# Nanobody substitutions at the interface with a DUF5659 domain-containing protein

The starting design is a 121-residue nanobody (VHH) that lies along a helix of its target and reaches over to a neighbouring loop and strand. The target is a DUF5659 domain-containing protein from a spirochete endosymbiont of Olavius algarvensis, and the sequence shown may be a single domain of it. Every structure and binding outcome described here comes from computation rather than experiment.

Target sequence: MEPIQTDSIQEHSIRTSDFYEAAYYLSEGIPPEEITCRHLNKNIICDFYFDPRQIGSHQFNYHSSQAIVNLLAFRRSYAEVLTCANQAKREYRKGQKSASYGE

Starting nanobody sequence: QVQLQESGGGLEQPGGSLRLSCATSGVDFDTSALGWYRQAPGKQRELVATFLSAYLIKYADFVEGRFTISRDNAKNTVYLQMNGLRPEDTAVYYCHALEVDLDTGRPIDYWGQGTQVTVSS

This is the structural model for those sequences.
């Protein structure tokens, strides 16, 4: 657990709401450090956060069409990303109900 | 086909400890969200702790560092170590698994039968 100061893990992390990007990092053995959710219109969007020290060149490779994956590792990682996001959204919605927003 | 079997519940004194176990079968242990919910009489079922992924864990605020979730991948088993038990922790504790069907994108929930935890007042 990092020391509590004025900064959060979110401010020092690589963030993505692209589930394919998150799955790519996970398939390369780089787990997310955190997931958060927010509203965008009527949708709930999840952001995954990664340690930039672990990411290395993977962020650049993903965004420059140079990422290469093991197909089965990526498939498993994508399933895990979807599952994680679904659970996180469920918990986010519960917080919205206590604030008197409807579903 | 999917089965979640809880064990380890019982009666404890305040400040005591219990370790719950959930043996799973038929679920994709590596890609599922796996965790624990609880339901006290007259209350809604609520999250206690869950693996959102193999590496991300979420605890409910009321846990306050007293409970620790862990897993044994070789045994397909999830654990909840409960320390510092309080009377308000009295509830039926349920193992929960969430999978996403990649073909449809739909989440599928599985529940165990529950194990009773009672903390004397």
């Amino acid at each position: 657990m990092e020391p509590i100061q004025t900064d959060s893990i979110q401010e020092h992390s690589i963030r993505t709401s692209d589930f394919y990007e998150a799955a790519y990092y996970l398939s390369e053995g780089i787990p997310p450090e955190e997931i958060t959710c927010r509203h965008l219109n009527k949708n709930i969007i999840c952001d995954f956060y990664f340690d930039p020290r672990q990411i290395g060149s993977h962020q650049f490779n993903y965004h420059s069409s140079q990422a290469i994956v093991n197909l089965l590792a990526f498939r498993r990682s994508y399933a895990e990303v979807l599952t994680c996001a679904n659970q996180a959204k469920r918990e986010y919605r519960k917080g919205q109900k206590s604030a008197s927003y409807g579903e | 086909q999917v089965q979640l079997q809880e064990s380890g519940g019982g009666l404890e004194q305040p400040g005591g400890s219990l370790r719950l176990s959930c043996a799973t079968s038929g679920v994709d242990f590596d890609t599922s969200a796996l965790g624990w919910y609880r339901q006290a009489p007259g209350k809604q079922r609520e999250l206690v702790a869950t693996f959102l992924s193999a590496y991300l864990i979420k605890y409910a605020d009321f846990v306050e560092g007293r409970f620790t979730i862990s897993r044994d991948n070789a045994k397909n088993t999830v654990y909840l170590q409960m320390n510092g038990l309080r009377p308000e922790d009295t509830a039926v504790y349920y193992c929960h698994a969430l999978e996403v069907d990649l073909d449809t994108g739909r989440p599928i929930d599985y529940w165990g039968q529950g194990t009773q935890v009672t903390v004397s007042s």

Residues are numbered sequentially along each chain, without an antibody numbering scheme. In the binder's CDR1, T31 rests against target R76. In CDR2, L52 meets target Q87, S53 and the backbone of A54 engage target E80, and Y55 and L56 extend to target L26, P31, E34 and I35. CDR3 residues L98, V100, L102 and P107 cover the target helix from R75 to Q87, and binder D109 forms a salt bridge with target R90. Binder Y37, L47 and K58 gather around target E91.

Each variant is made from, and compared with, the parent sequence, meaning the best design at that point.

## D30Q

Binder D30, in CDR1, only grazes target E80. With glutamine in its place, predicted affinity increases, and D30Q enters the parent sequence. Q30 makes marginal contact with target R76 and E80. No substantial new interaction appears, so the benefit may come from removing a negative charge near the glutamate while keeping a polar side chain.

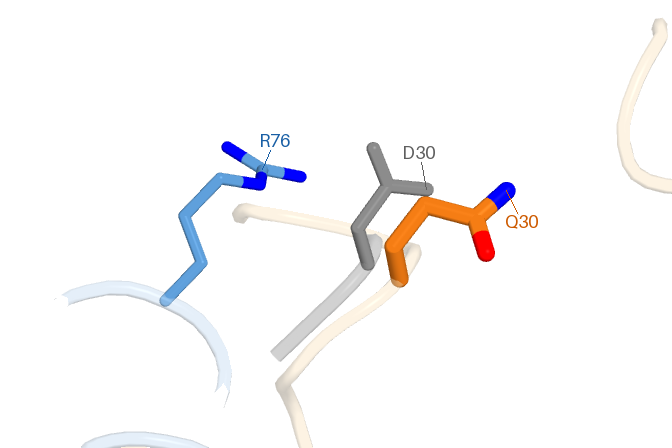
D30Q is shown beside target R76, with the old side chain in gray, the new one in orange and the target in blue. Only one of the repeated predictions is pictured each time, with dashes for its possible hydrogen bonds; the text goes by what most predictions agree on, which may be fewer bonds.

## T50E

Binder T50, in CDR2, sits just within reach of target Q87. The glutamate variant is a poorer predicted binder, and T50 stays. E50 lies against target Q87 and hydrogen-bonds to it, but binder Y37 loses its hydrogen bond to target E91, and binder L98 loses contact with target R90. The longer, acidic side chain appears to cost more in its surroundings than its own bond returns.

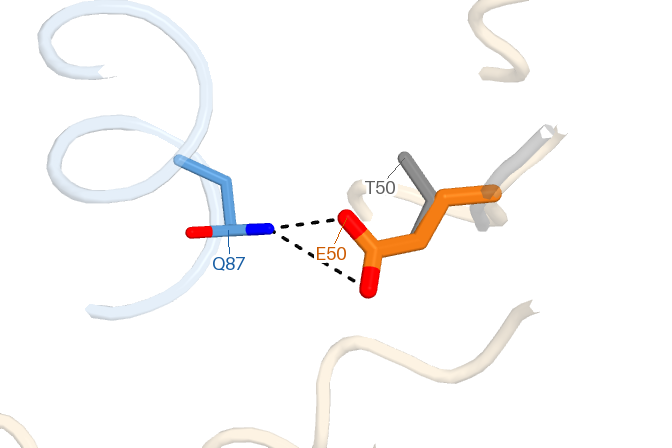
T50E is shown with target Q87.

## A54R

Binder A54, in CDR2, hydrogen-bonds to target E80 through its backbone. Substituting arginine is expected to enhance affinity, and A54R is carried forward. R54 keeps the backbone bond and adds a salt bridge to the same glutamate, while binder Q30 gains a hydrogen bond to target R76. The likely advantage is a complementary charge added without giving up the existing backbone contact.

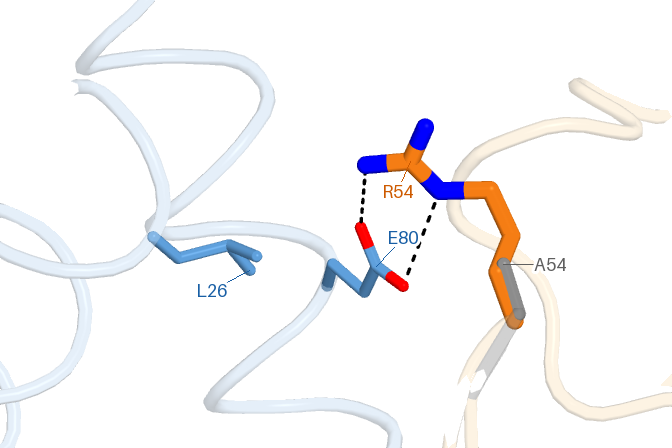
A54R is shown with target L26 and E80.

## L56R

Binder L56, in CDR2, lies across target P32, E33, E34 and I35. Predicted binding is much weaker with arginine here, so the parent sequence keeps leucine. R56 forms a salt bridge with target E34 and still meets I35, but it no longer covers P32 and E33. The bond between binder Q30 and target R76 also disappears. A charge pair seems a poor replacement for the close nonpolar fit of leucine.

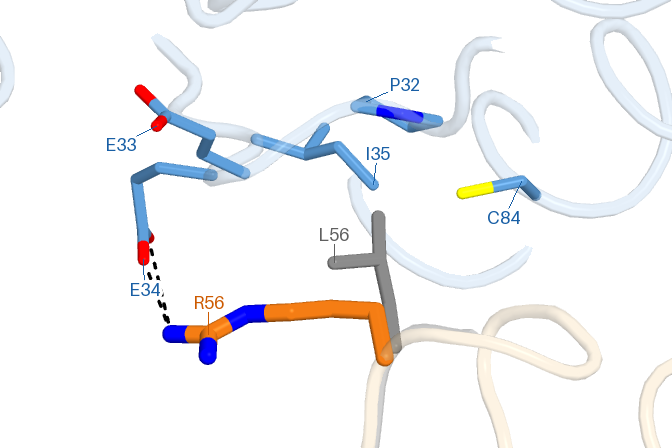
L56R is shown with target P32, E33, E34, I35 and C84.

## T50E/L102Y

This variant changes binder T50, which brushes target Q87, together with CDR3 residue L102, which rests on target Y78 and A79. Predicted affinity decreases sharply, and neither substitution is kept. E50 again hydrogen-bonds to target Q87. Y102 contacts target R75, R76 and A79 but leaves Y78, and binder D103 gains a salt bridge with target R75. Meanwhile, binder L98 parts from target R90, and binder V100 loses its backbone hydrogen bond to target T83. These changes suggest a less favorable seating of CDR3. T50E was unfavorable alone in an earlier parent sequence, so the loss cannot be assigned wholly to the tyrosine.

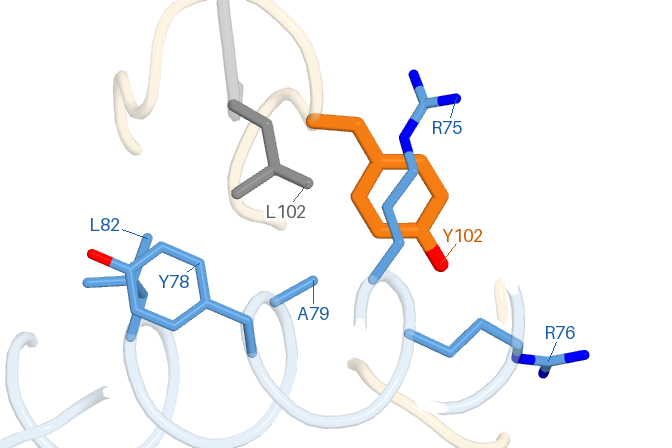
The L102Y substitution is shown with target R75, R76, Y78, A79 and L82.

## S53R

Binder S53, a small CDR2 residue, sits against target E80 and C84. The arginine variant is expected to be a far weaker binder and is set aside. It cannot be placed on the target with confidence, so its contacts are unknown. One plausible reading is that the space serine occupies against the helix cannot hold a long, charged side chain.

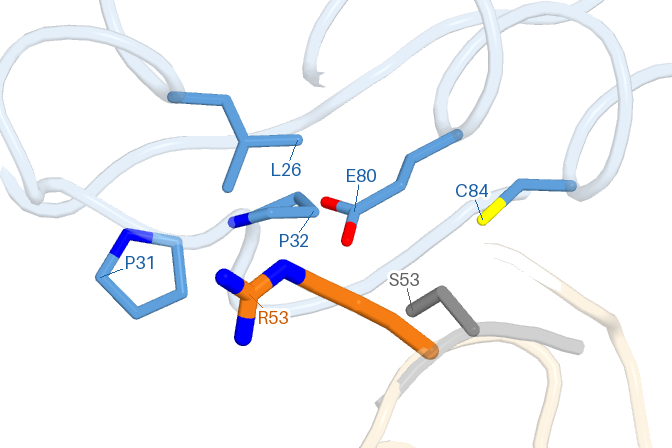
S53R is shown with target L26, P31, P32, E80 and C84.

## D28W

Binder D28, in CDR1, forms a salt bridge with target R76. Tryptophan at this position is expected to reduce affinity, and the aspartate is retained. W28 leans on target A79, but the salt bridge is gone, as are the hydrogen bonds from binder Q30, Y37 and the V100 backbone to target R76, E91 and T83, respectively. The added nonpolar contact probably cannot make up for these polar losses.

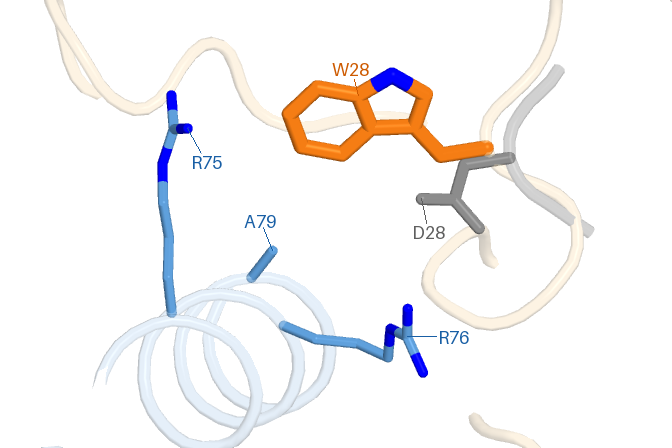
D28W is shown with target R75, R76 and A79.

## Y55H

Binder Y55, in CDR2, sets its ring against target L26 and P31. Histidine makes the design a much poorer predicted binder, leaving the parent sequence unchanged. The modelled arrangement is too uncertain to assign new contacts. Histidine is smaller and more polar than tyrosine, and it may cover this hydrophobic patch inadequately.

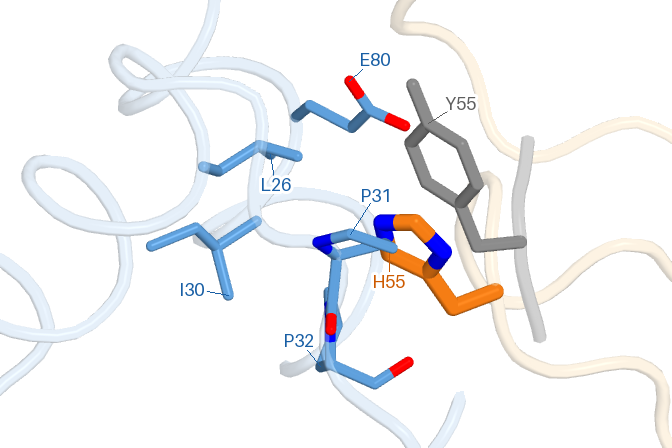
Y55H is laid onto the parent's pose, with target L26, I30, P31, P32 and E80.

## L102Y/D109G

Both substitutions fall in CDR3, where binder L102 contacts target Y78 and A79 and binder D109 pairs with target R90. Predicted binding is weaker, and the pair is dropped. Y102 lies against target R75, while G109 has no consistent contact with the target. Binder Y37 gains a hydrogen bond to target R90, but binder L98 loses contact with that residue. The hydrogen bonds from binder Q30 to target R76 and from the V100 backbone to target T83 are also lost. Either the missing salt bridge or the displaced hydrophobic contact could be responsible, and this variant does not separate them.

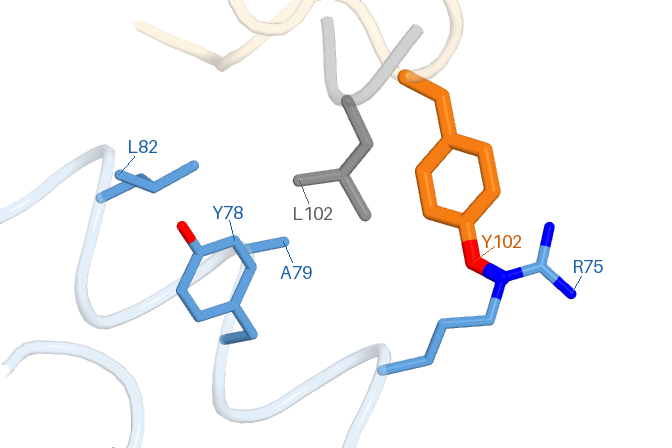
The L102Y substitution is shown with target R75, Y78, A79 and L82.

## L52D

Binder L52, in CDR2, lies alongside target Q87. When it becomes aspartate, predicted affinity decreases, so leucine remains. D52 still touches target Q87, but binder Y37 loses its hydrogen bond to target E91. The contacts explain little, although partly burying a carboxylate without a positive partner would be expected to carry a cost.

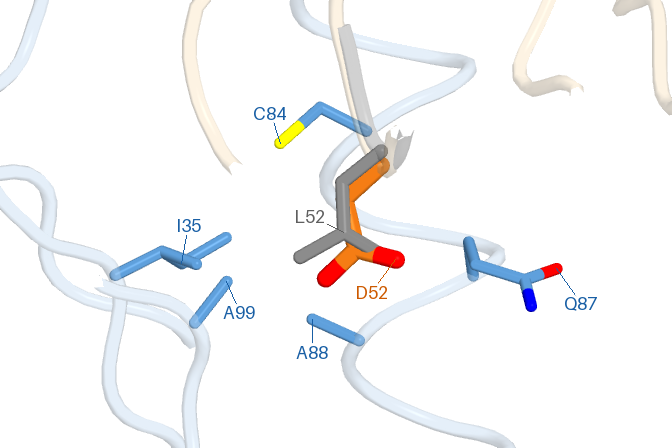
L52D is shown with target residues including I35, C84, Q87 and A88.

## Y55R

Here arginine replaces binder Y55, the aromatic contact with target L26 and P31. The substitution is expected to reduce affinity greatly and is not adopted. No reliable binding geometry emerges for this variant. As with histidine, the result suggests that a more polar side chain is a poor match for the target's leucine and proline.

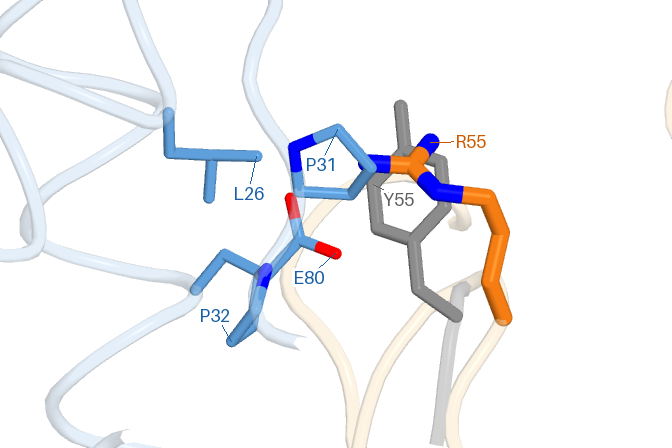
Y55R is laid onto the parent's pose, with target L26, P31, P32 and E80.

## Y55F

Phenylalanine removes only the hydroxyl from binder Y55, whose ring meets target L26 and P31. Predicted binding is essentially unchanged, and the parent sequence keeps tyrosine. F55 contacts the same target residues. Taken with the histidine and arginine variants, this implies that the hydrophobic six-membered ring does the work and the hydroxyl is dispensable.

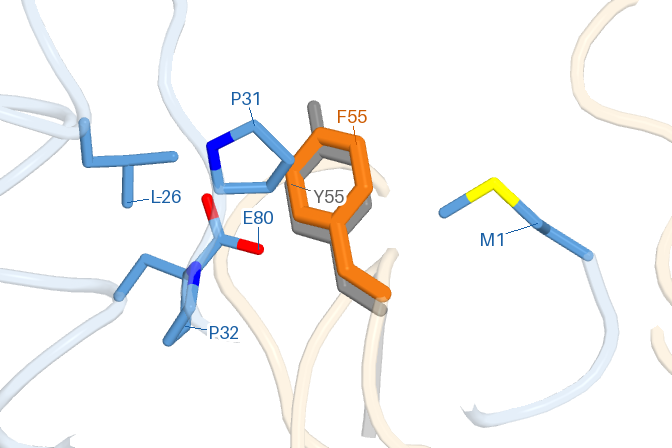
Y55F is shown with target residues including L26, P31, P32 and E80.

## E99R/V100I

In CDR3, binder E99 skims target T83, while binder V100 contacts target L82 and T83 and makes a backbone hydrogen bond to T83. The double variant is a better predicted binder, and both substitutions join the parent sequence. R99 remains peripheral, whereas I100 preserves the valine's interactions and also reaches target N86. Binder Q30 settles against target R76, and binder T31 trades contact with target E80 for a backbone hydrogen bond to target T83. Fuller coverage of the helix by isoleucine is one possible cause, but the charge reversal at position 99 may also matter, and neither is tested alone.

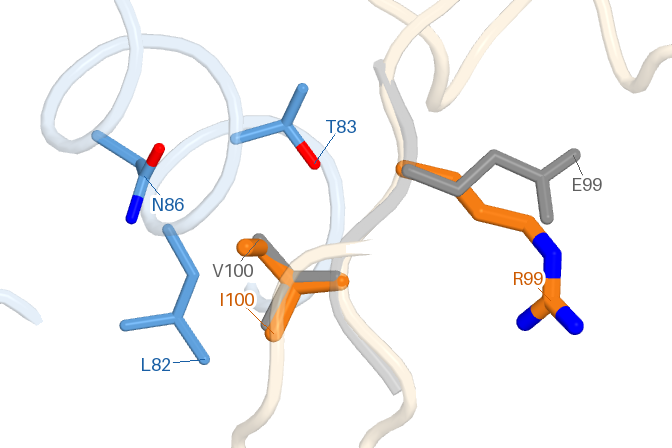
E99R/V100I is shown with target L82, T83 and N86.

## L56V

Valine shortens binder L56, which spans target P32 through I35, while keeping it nonpolar. Predicted affinity decreases steeply, and L56 stays. V56 touches only target P32 and I35. Nearby, binder L52 loses contact with target C84, and binder R54 no longer lies closely against target E80. Hydrophobicity alone is apparently insufficient, and the reach and shape of leucine may help seat the rest of CDR2.

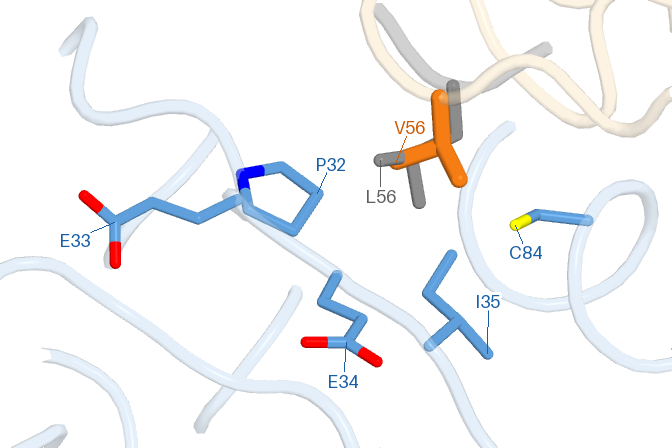
L56V is shown with target P32, E33, E34, I35 and C84.

## L52M

In the current parent sequence, binder L52 contacts target C84 and Q87. The methionine variant is expected to be a stronger binder, and L52M is carried forward. M52 retains both contacts and extends to target A88. Binder T50 closes in on target Q87 and binder L56 reaches target C84, although binder K58 leaves target E91. A longer, flexible nonpolar chain probably fits this stretch of helix better, consistent with the predicted loss for the short, charged aspartate.

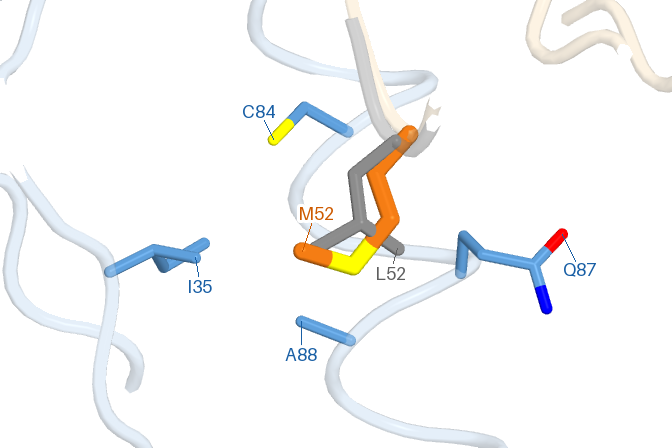
L52M is shown with target I35, C84, Q87 and A88.

## L56N/L102W

Binder L56 now covers target P32 through I35 as well as C84, and binder L102 rests on target Y78 and A79. With asparagine and tryptophan in their respective places, predicted binding is far weaker, and both leucines are retained. N56 keeps only target I35, W102 contacts target R75 instead of Y78 and A79, and binder M52 loses target C84. Both substitutions give up leucine contacts and may contribute, but their shares are unresolved.

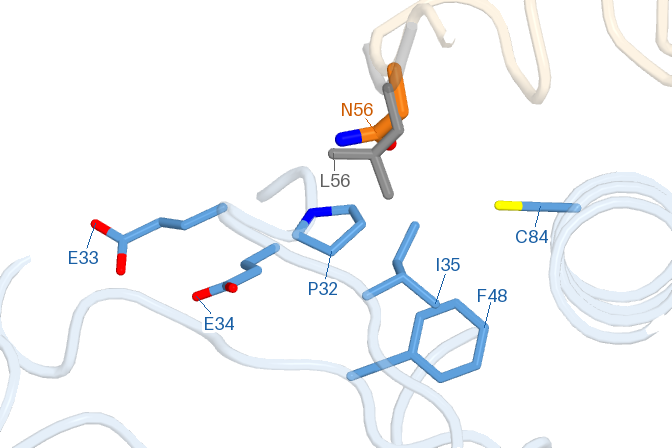
The L56N substitution is shown with target P32, E33, E34, I35, F48 and C84.

## D30Q/L52M/A54R/E99R/V100I

The best design overall carries these five substitutions. It is a far better predicted binder than the starting nanobody, and its interface is modelled with confidence.

Final nanobody sequence: QVQLQESGGGLEQPGGSLRLSCATSGVDFQTSALGWYRQAPGKQRELVATFMSRYLIKYADFVEGRFTISRDNAKNTVYLQMNGLRPEDTAVYYCHALRIDLDTGRPIDYWGQGTQVTVSS

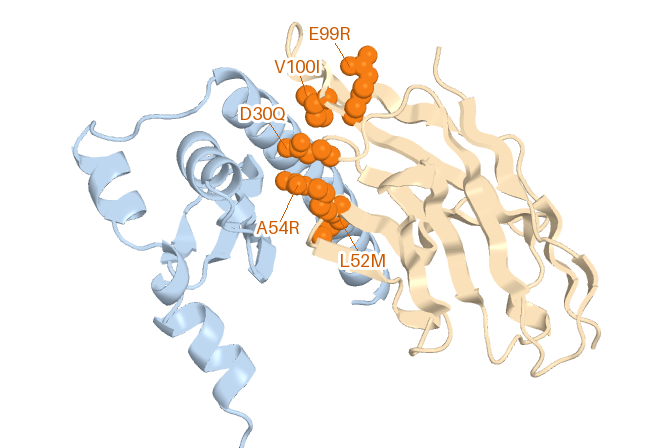
The whole final complex is shown with the target in pale blue, the binder in pale orange and the side chains that differ from the start as orange spheres.

## What the predictions favor against this target

The predictions favor a closely fitted CDR2 between the target helix and the adjacent loop and strand. Among the residues tried, this means methionine at binder position 52 against target C84, Q87 and A88, a small serine at 53, tyrosine or phenylalanine at 55 over target L26 and P31, and leucine at 56 across target P32 through I35. In CDR3, the aliphatic L98, I100 and L102 follow the target helix from Y78 to R90, with I100 supported only in combination with R99.

Around these contacts, the favored polar residues complement the target's charges. Binder D28 and Q30 engage target R76, binder R54 pairs with target E80, and binder D109 pairs with target R90.

The predictions argue against acidic residues at binder positions 50 and 52, arginine at 53, histidine or arginine at 55, shorter or polar replacements at 56, and tryptophan in place of D28. Large aromatics at 102 and glycine at 109 also look unfavorable, although they appear only in double variants. Overall, a new hydrogen bond or salt bridge is favored when it adds to the existing fit, and disfavored when it displaces established contacts.